# Substitutions in an antibody against a Paenibacillaceae carrier domain

The target is a carrier domain-containing protein from Paenibacillaceae, possibly just one domain of it: MEDICKSIKESIYQMASEKNIVITDTSNLYNEGIMDSLNIIVLLTRLQSELSVNIPEEALVPENFESVNSIINMALAAISKKS

The starting binder is an antibody Fv: VH: QVQLQQSGAEVKKPGSSVKVSCKASGGTFSDYPISWVRQAPGQGLEWMGGIMLLIDSTNYAQKFQGRVTITADESTSTAYMELSSLRSEDTAVYYCAQPFDYGGNFAYWGKGTLVTVSS VL: SYVLTQPPSASGTPGQRVAISCSGSNSNIGSYNVHWYQQLPGAAPKLLIYSDNKRASGVPDRFSGSNSGTSASLAISRLQSEDEADYYCAATEDDLTSAVFGGGTKVTVL

A model of the two together, with the target as the first chain:
Amino acid sequence: MEDICKSIKESIYQMASEKNIVITDTSNLYNEGIMDSLNIIVLLTRLQSELSVNIPEEALVPENFESVNSIINMALAAISKKS
Amino acid sequence: QVQLQQSGAEVKKPGSSVKVSCKASGGTFSDYPISWVRQAPGQGLEWMGGIMLLIDSTNYAQKFQGRVTITADESTSTAYMELSSLRSEDTAVYYCAQPFDYGGNFAYWGKGTLVTVSS
Amino acid sequence: SYVLTQPPSASGTPGQRVAISCSGSNSNIGSYNVHWYQQLPGAAPKLLIYSDNKRASGVPDRFSGSNSGTSASLAISRLQSEDEADYYCAATEDDLTSAVFGGGTKVTVL
């Protein structure tokens, strides 16, 4: 669990840093220009391949990628979802 | 094992407020939701709201929106539920509860706090 | 505003199997984690079954749960007198801080 939260924060803060944008855990990532379809794929790939977190298709909605906190909520809910 | 210790029973007058505390021990307080569930005499369980500090999330059941405030203090591992504008139908046992995972269970329960609202 | 519906009561004699249904306000309860709680008279609720079909620690194997996709169910096999209690289903949405309870089922052992 701690590794999932740390990995998500590292990924998103790195994406923000690459664009020279300062964010917090509640910043709207779409409004900041950080979250787009490419970065969603990068994030999902990291979650699935590196952390063994599989996000169900019904959870792939724009609001779940709106902030660092929203992404953490989505990932934590997914690890406890029935398979 | 998580243990949840709740504050003691209260007797309140209509129109007043009550604030019930729930101190968690034996777990990671901020990493899991803490929910408040009440049960009026002879009635079923009723979810009131929950808070999760890790993701800065607080939610309330629509029935209680505007009257309930749920807060938490990480430094003391204590959650609070405050219910205002009390009515006689708010007479109930108020429970706090916490899961052991992120699947939404209520694995750990406080013993309950009886709040009696009488004129 | 998701609503869970349970029968208000169920009964059986010792040794019988009793099942309690839990259905949602639409036919999609299979999309939810369903949990079951036992409440003995005068006690706080106790988790019996979590995530549809997993028994909580210390719960006897005569308690089982299932979720067909359109209805969830708690079954009590080899019914015993100490099983006389109220039973609640509960469901959670994707929001980790939101939940809903069914109205409860009183189980009577005859």
């Amino acid at each position: 669990m701690e590794d999932i939260c740390k990995s998500i924060k590292e990924s998103i803060y790195q994406m923000a840093s690459e664009k020279n944008i300062v964010i917090t855990d509640t910043s709207n990532l779409y409004n900041e220009g950080i979250m787009d379809s490419l970065n969603i794929i990068v994030l999902l790939t990291r979650l699935q391949s590196e952390l063994s977190v599989n996000i169900p298709e019904e959870a792939l909605v724009p609001e779940n990628f709106e902030s660092v906190n929203s992404i953490i909520n989505m990932a934590l809910a997914a690890i406890s979802k029935k398979s | 094992q998580v243990q949840l210790q709740q504050s003691g029973a209260e007797v309140k007058k209509p129109g007043s407020s009550v604030k019930v505390s729930c101190k968690a021990s034996g777990g990671t307080f901020s990493d899991y939701p803490i929910s408040w569930v009440r049960q009026a005499p002879g009635q079923g369980l009723e979810w009131m709201g929950g808070i999760m500090l890790l993701i800065d999330s607080t939610n309330y059941a629509q029935k209680f929106q505007g009257r309930v405030t749920i807060t938490a203090d990480e430094s003391t591992s204590t959650a609070y539920m405050e219910l205002s504008s009390l009515r006689s139908e708010d007479t109930a046992v108020y429970y706090c509860a916490q899961p052991f995972d992120y699947g939404g269970n209520f694995a750990y329960w406080g013993k309950g706090t009886l709040v009696t609202v009488s004129s | 505003s998701y609503v869970l519906t349970q029968p208000p009561s169920a009964s059986g004699t010792p040794g019988q199997r009793v099942a309690i249904s839990c259905s949602g306000s639409n036919s999609n309860i299979g999309s939810y984690n369903v949990h079951w709680y036992q409440q003995l008279p005068g006690a706080a609720p106790k988790l019996l079954i979590y995530s549809d079909n997993k028994r909580a620690s210390g719960v006897p194997d005569r308690f089982s749960g299932s979720n067909s996709g359109t209805s969830a169910s708690l079954a009590i096999s080899r019914l015993q007198s100490e099983d006389e209690a109220d039973y609640y289903c509960a469901a959670t949405e994707d929001d980790l801080t939101s939940a809903v309870f069914g109205g409860g089922t009183k189980v009577t052992v005859l």

Numbering runs sequentially along each chain. H: and L: mark the antibody's heavy and light chains, and target residues have no prefix. All structures and binding changes here come from computation, not from lab measurements.

The site is a helical surface running from N69 to K81, together with nearby M1 and C5 and the tail residues K82 and S83. Each mutant is built on and compared with the working design, the best one so far.

## 1. H:Y102I

H:Y102, in CDR-H3, rests against M1 and L76 and makes a backbone hydrogen bond to S80. How does Y to I at position H:102 affect binding?

Predicted binding becomes less favorable. No reliable pose emerges, but isoleucine may be a poor stand-in for the broad aromatic ring.

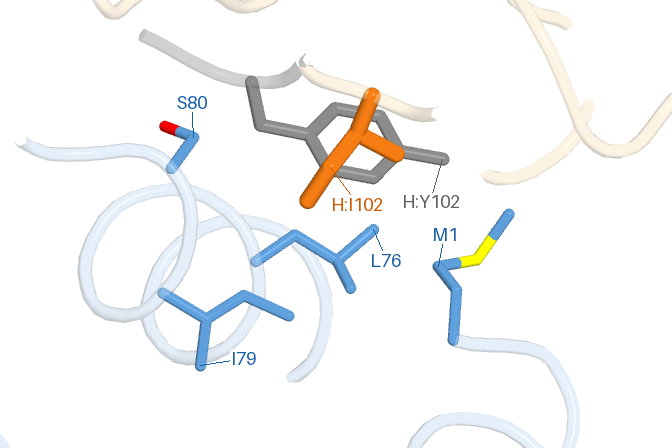
H:Y102I near M1, L76, I79 and S80, with the old side chain gray, the new one orange and target residues blue. Here and below, any dashes link polar atoms that lie close in one sampled model; the text follows the consensus of the predictions, so the two can differ.

## 2. L:N33A, L:L96G, L:T97F

L:N33 hydrogen-bonds to the S80 backbone, L:L96 touches N73, L76 and A77, and L:T97 has no stable contact. With N to A at position L:33, L to G at L:96 and T to F at L:97, does the binder hold on differently?

Yes, its predicted hold is far weaker, and its placement is uncertain. Trimming two contacting side chains could explain this, though their effects cannot be separated.

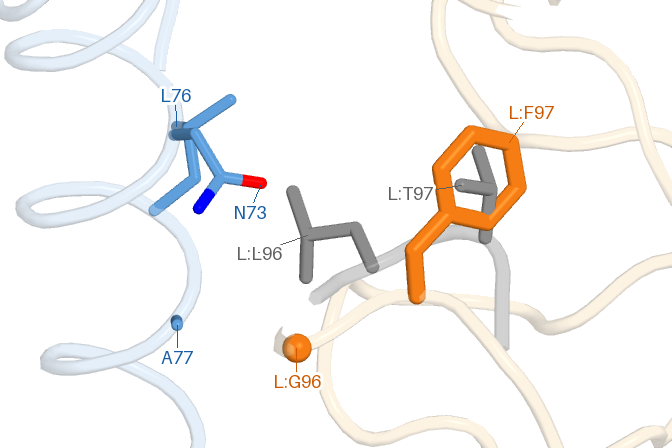
L:L96G and L:T97F laid onto the earlier pose, beside N73, L76 and A77.

## 3. H:I55V, L:S31G, L:L96I

H:I55 touches N69, I72 and N73, L:S31 grazes K81, and L:L96 meets N73, L76 and A77. Suppose we have I to V at position H:55, S to G at L:31 and L to I at L:96. Is the binder poorer?

No, it is predicted to be far better, and becomes the working design. The pose shifts: H:V55 lies against I72 and N73, L:I96 against L76 and S80, and L:G31 brushes K81 and K82. H:M52 reaches L76, while H:Y102 gains C5 and a backbone-to-backbone bond with S80. The L:D94 salt bridge to K81 is lost. A better overall fit seems likely, with no single substitution earning the credit.

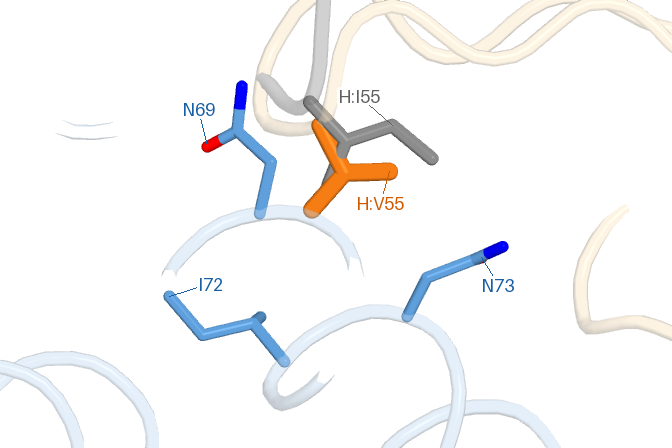
H:I55V beside N69, I72 and N73.

## 4. L:E93D

L:E93, in CDR-L3, only skims K81. Is E to D at position L:93 predicted to be an improvement?

No, it is a step backward. Aspartate still skims K81 and L:T92 gains a hydrogen bond to S80, but H:Y102 loses C5 and L:N33 loses contacts with K81 and S83. The shorter acid may act indirectly.

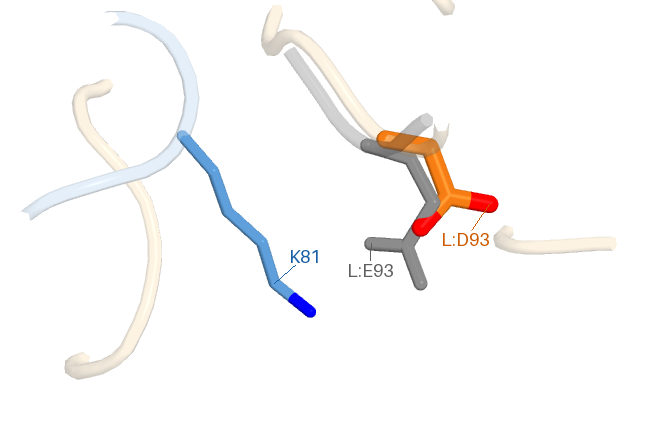
L:E93D beside K81.

## 5. H:G104L, L:G31W, L:T92Q

H:G104 brushes S80, L:G31 brushes K81 and K82, and L:T92 sits against S80. How does binding respond to G to L at position H:104, G to W at L:31 and T to Q at L:92?

It is predicted to be far less favorable, with no dependable pose. All three residues grow, so crowding is plausible.

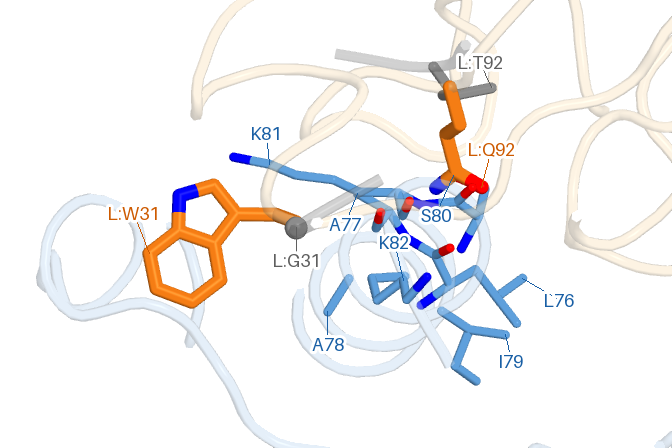
L:G31W and L:T92Q laid onto the earlier pose, with L76 through K82.

## 6. H:Y102N

H:Y102 now touches M1, C5 and L76 and pairs with the S80 backbone. Does Y to N at position H:102 change the binder's grip?

Yes, the predicted grip weakens greatly. The pose is uncertain, but a small polar amide probably suits this nonpolar patch badly.

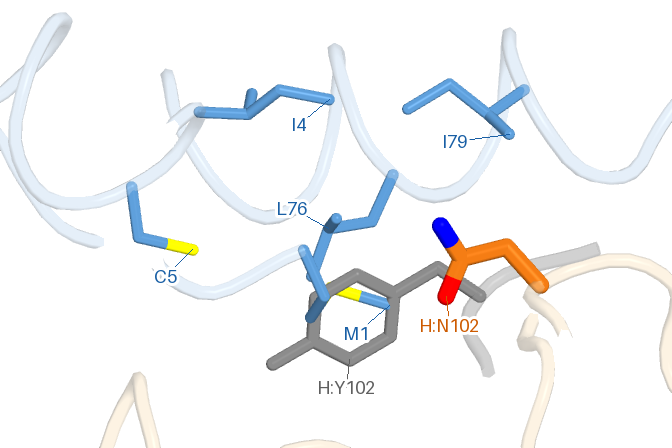
H:Y102N with M1, I4, C5, L76 and I79.

## 7. H:Y102V

Suppose Y to V at position H:102 replaces the ring lying on M1, C5 and L76. Would the binder be poorer?

Yes, far poorer in the prediction. Valine touches M1 and I79 but misses C5 and L76, and the S80 backbone bond goes. Being hydrophobic seems insufficient without tyrosine's reach.

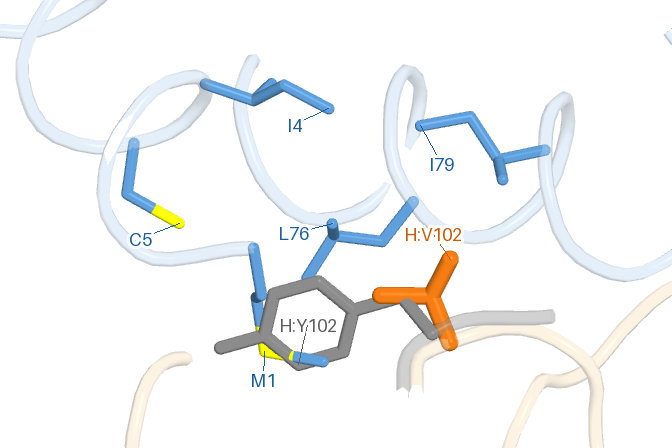
H:Y102V with M1, I4, C5, L76 and I79.

## 8. H:M52L

H:M52, in CDR-H2, leans on L76. Is M to L at position H:52 expected to improve on the working design?

Yes, it is an improvement, and is carried forward. Leucine only grazes L76, so the contacts do not explain the gain. Its lower flexibility might help settle the loop.

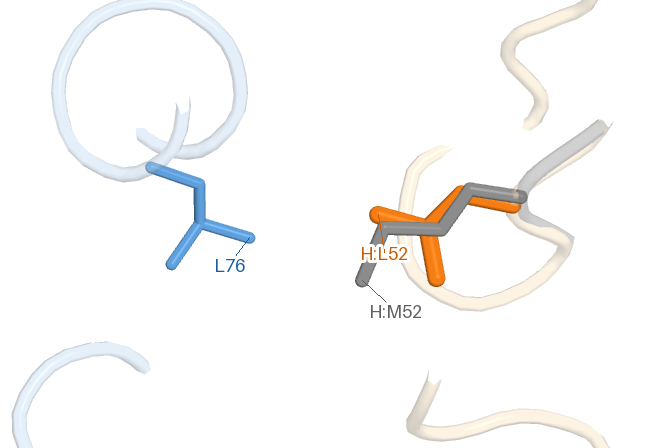
H:M52L beside L76.

## 9. H:G103L

H:G103 lightly touches I79 and S80. What does G to L at position H:103 do to binding?

Computed binding becomes much less favorable. Leucine reaches M1 and S80, but the hydrogen bonds from H:Y102 to S80 and L:N33 to I79 disappear. The added bulk probably disturbs the close approach those bonds need.

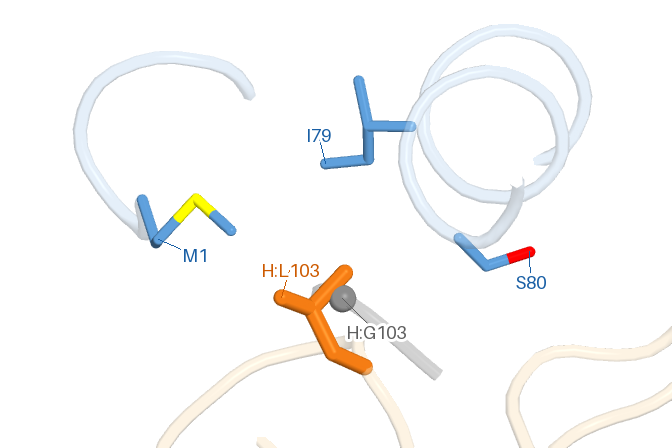
H:G103L with M1, I79 and S80.

## 10. L:Y32Q, L:N33P, L:T92E

L:Y32 contacts K81 and K82, L:N33 bonds to the backbone of the target's final residues, and L:T92 meets S80. With Y to Q at position L:32, N to P at L:33 and T to E at L:92, does the hold change?

Yes, it is predicted to loosen greatly, and the binder cannot be placed reliably. Proline cannot donate asparagine's hydrogen bonds, although any of the three substitutions could contribute.

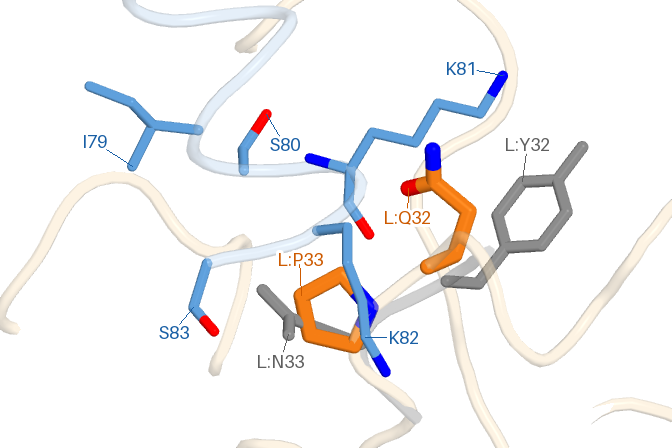
L:N33P and L:Y32Q laid onto the earlier pose, with I79 through S83.

## 11. L:N33I

L:N33, in CDR-L1, hydrogen-bonds to the backbones of I79, S80, K81 and S83. Would N to I at position L:33 alone make a poorer binder?

Yes, a far poorer one is predicted. Isoleucine lies against S80, K81 and K82 but makes none of those bonds. Similar size apparently cannot replace the amide.

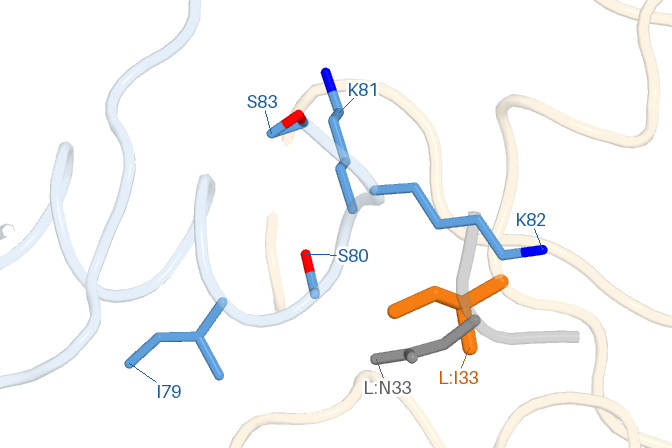
L:N33I with I79 through S83.

## 12. H:L54S

H:L54, in CDR-H2, presses against C5. Is L to S at position H:54 a predicted improvement?

No, it is a large step backward, with no trustworthy pose. Serine is probably too short and polar to cover the cysteine.

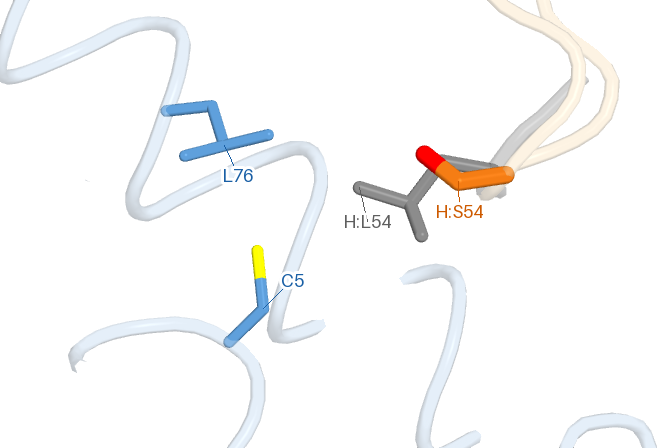
H:L54S beside C5 and L76.

## 13. H:V55R

H:V55 nestles against N69, I72 and N73. How does V to R at position H:55 affect binding?

Predicted affinity falls sharply, and the pose is unresolved. A long, charged side chain likely fits poorly so close to the helix.

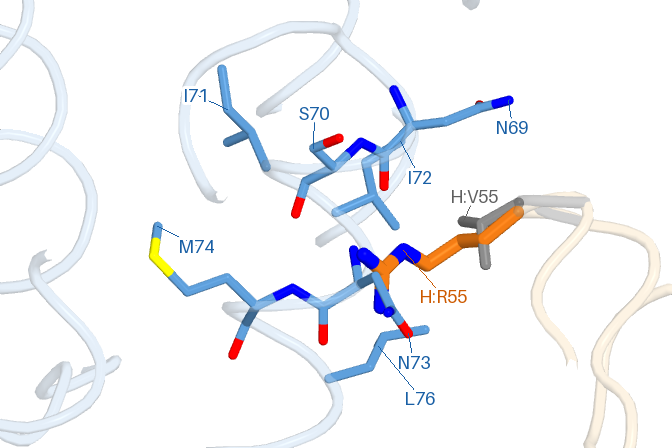
H:V55R laid onto the earlier pose, with N69 through M74 and L76.

## 14. H:G104N

H:G104 makes only glancing contact with S80. With G to N at position H:104, does the binder hold on differently?

Yes, its modelled hold is much weaker. Asparagine finds no lasting contact, and the bonds from H:Y102 to S80 and L:N33 to I79 vanish, although L:D94 regains its K81 salt bridge. The loop may need glycine's small size or flexibility.

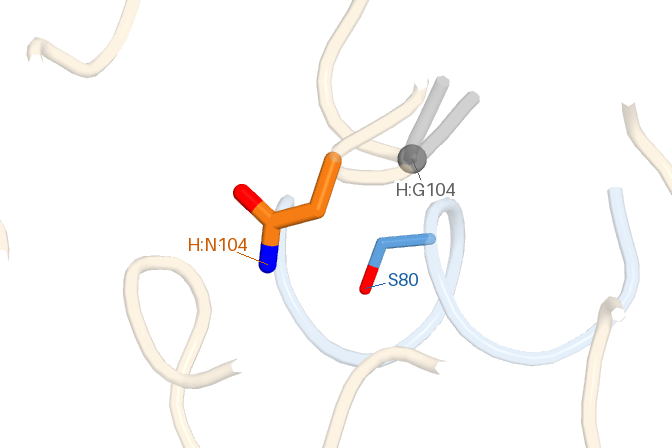
H:G104N beside S80.

## 15. L:Y32E, L:N33F, L:I96L

L:Y32 contacts K81 and K82, L:N33 bonds to the target's backbone, and L:I96 touches L76 and S80. Suppose we have Y to E at position L:32, N to F at L:33 and I to L at L:96. Is the binder poorer?

Yes, it is predicted to be far poorer. L:E32 keeps its backbone bond to K82 but loses K81, L:F33 makes contact without hydrogen bonds, and L:L96 meets N73, L76 and A77. Losing the amide may matter, as in mutant 11, but is not isolated here.

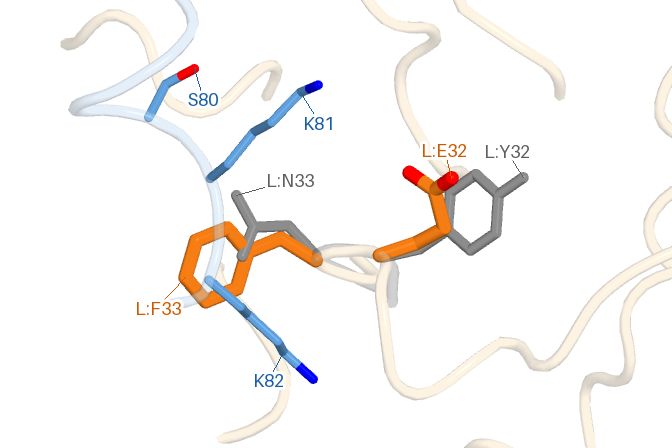
L:N33F and L:Y32E near S80, K81 and K82, with the old binder laid onto the new pose.

## 16. H:G104E

H:G104 sits just within reach of S80. Is G to E at position H:104 predicted to beat the working design?

No, it falls far behind and yields no clear pose. Neutral asparagine also fares badly here, which suggests that losing glycine matters beyond any effect of charge.

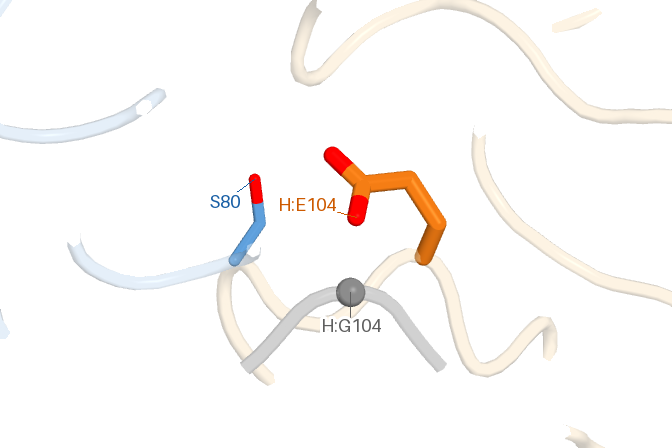
H:G104E beside S80.

## 17. L:T92L

L:T92, in CDR-L3, rests on S80. How does T to L at position L:92 affect binding?

Predicted binding is far less favorable. Leucine has no persistent target contact, and despite new contacts elsewhere, H:Y102 loses C5 and its S80 bond. The larger side chain may push the loops out of alignment.

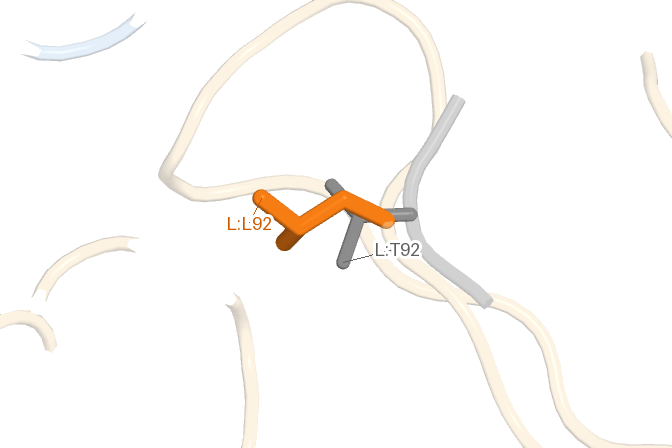
L:T92L with the old binder laid onto the new pose and no target residue close enough to draw.

## 18. H:D56A, H:G103D, L:T92I

H:D56 grazes T26 and N69, H:G103 grazes I79 and S80, and L:T92 meets S80. With D to A at position H:56, G to D at H:103 and T to I at L:92, does the grip change?

Yes, it is predicted to weaken greatly. H:A56 brushes N69, H:D103 presses on S80 and L:I92 only skims it, while H:Y102 loses C5 and its S80 bond. Crowding around S80 is plausible, though no one substitution can be blamed.

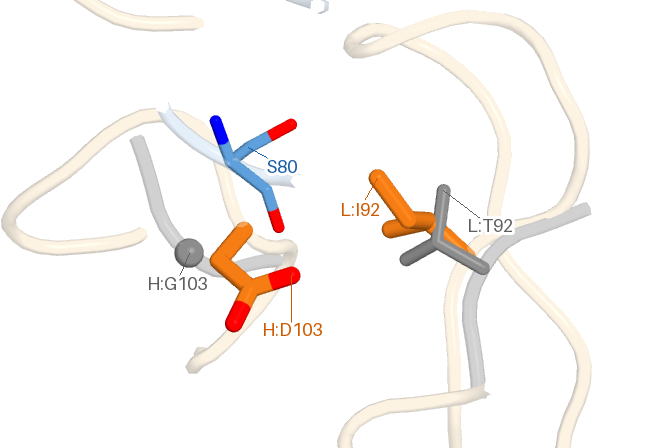
L:T92I and H:G103D near S80, with the old binder laid onto the new pose.

## What this target wants

The best design is mutant 8, which carries H:M52L, H:I55V, L:S31G and L:L96I. Its interface is modelled with confidence, and it is predicted to bind far better than the start.

Its sequence is: VH: QVQLQQSGAEVKKPGSSVKVSCKASGGTFSDYPISWVRQAPGQGLEWMGGILLLVDSTNYAQKFQGRVTITADESTSTAYMELSSLRSEDTAVYYCAQPFDYGGNFAYWGKGTLVTVSS VL: SYVLTQPPSASGTPGQRVAISCSGSNSNIGGYNVHWYQQLPGAAPKLLIYSDNKRASGVPDRFSGSNSGTSASLAISRLQSEDEADYYCAATEDDITSAVFGGGTKVTVL

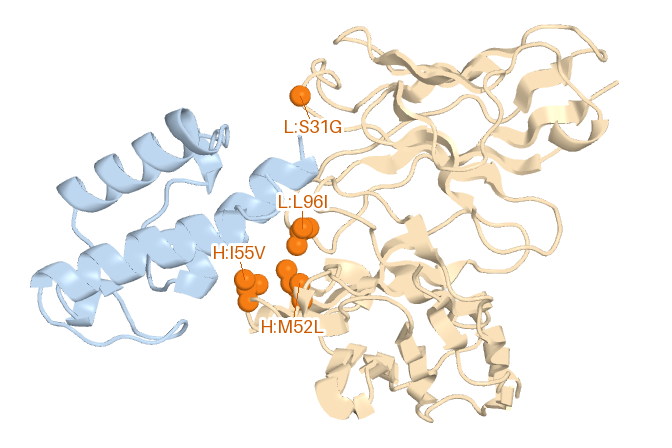
The final complex, with the target pale blue, the binder pale orange and side chains that differ from the start as orange spheres.

On the helical surface, the predictions favor nonpolar side chains of particular shapes: aromatic H:Y102 over C5 and L76, and H:L54 on C5. They also prefer leucine to methionine at H:52. Compact H:V55 against N69, I72 and N73, L:I96 on L76 and S80, and L:G31 are favored as a set.

At the target's tail, they favor hydrogen bonds to the backbone, especially from the amide of L:N33 and the main chain of H:Y102. Small L:T92 suits the space beside S80. L:G30, L:Y32 and a salt bridge from L:D52 engage K82, though none is tested alone.

The predictions argue against adding side chains at H:G103 or H:G104, making H:54, H:55 or H:102 strongly polar, shortening L:E93, or trading the hydrogen bonds around S80 for hydrophobic bulk.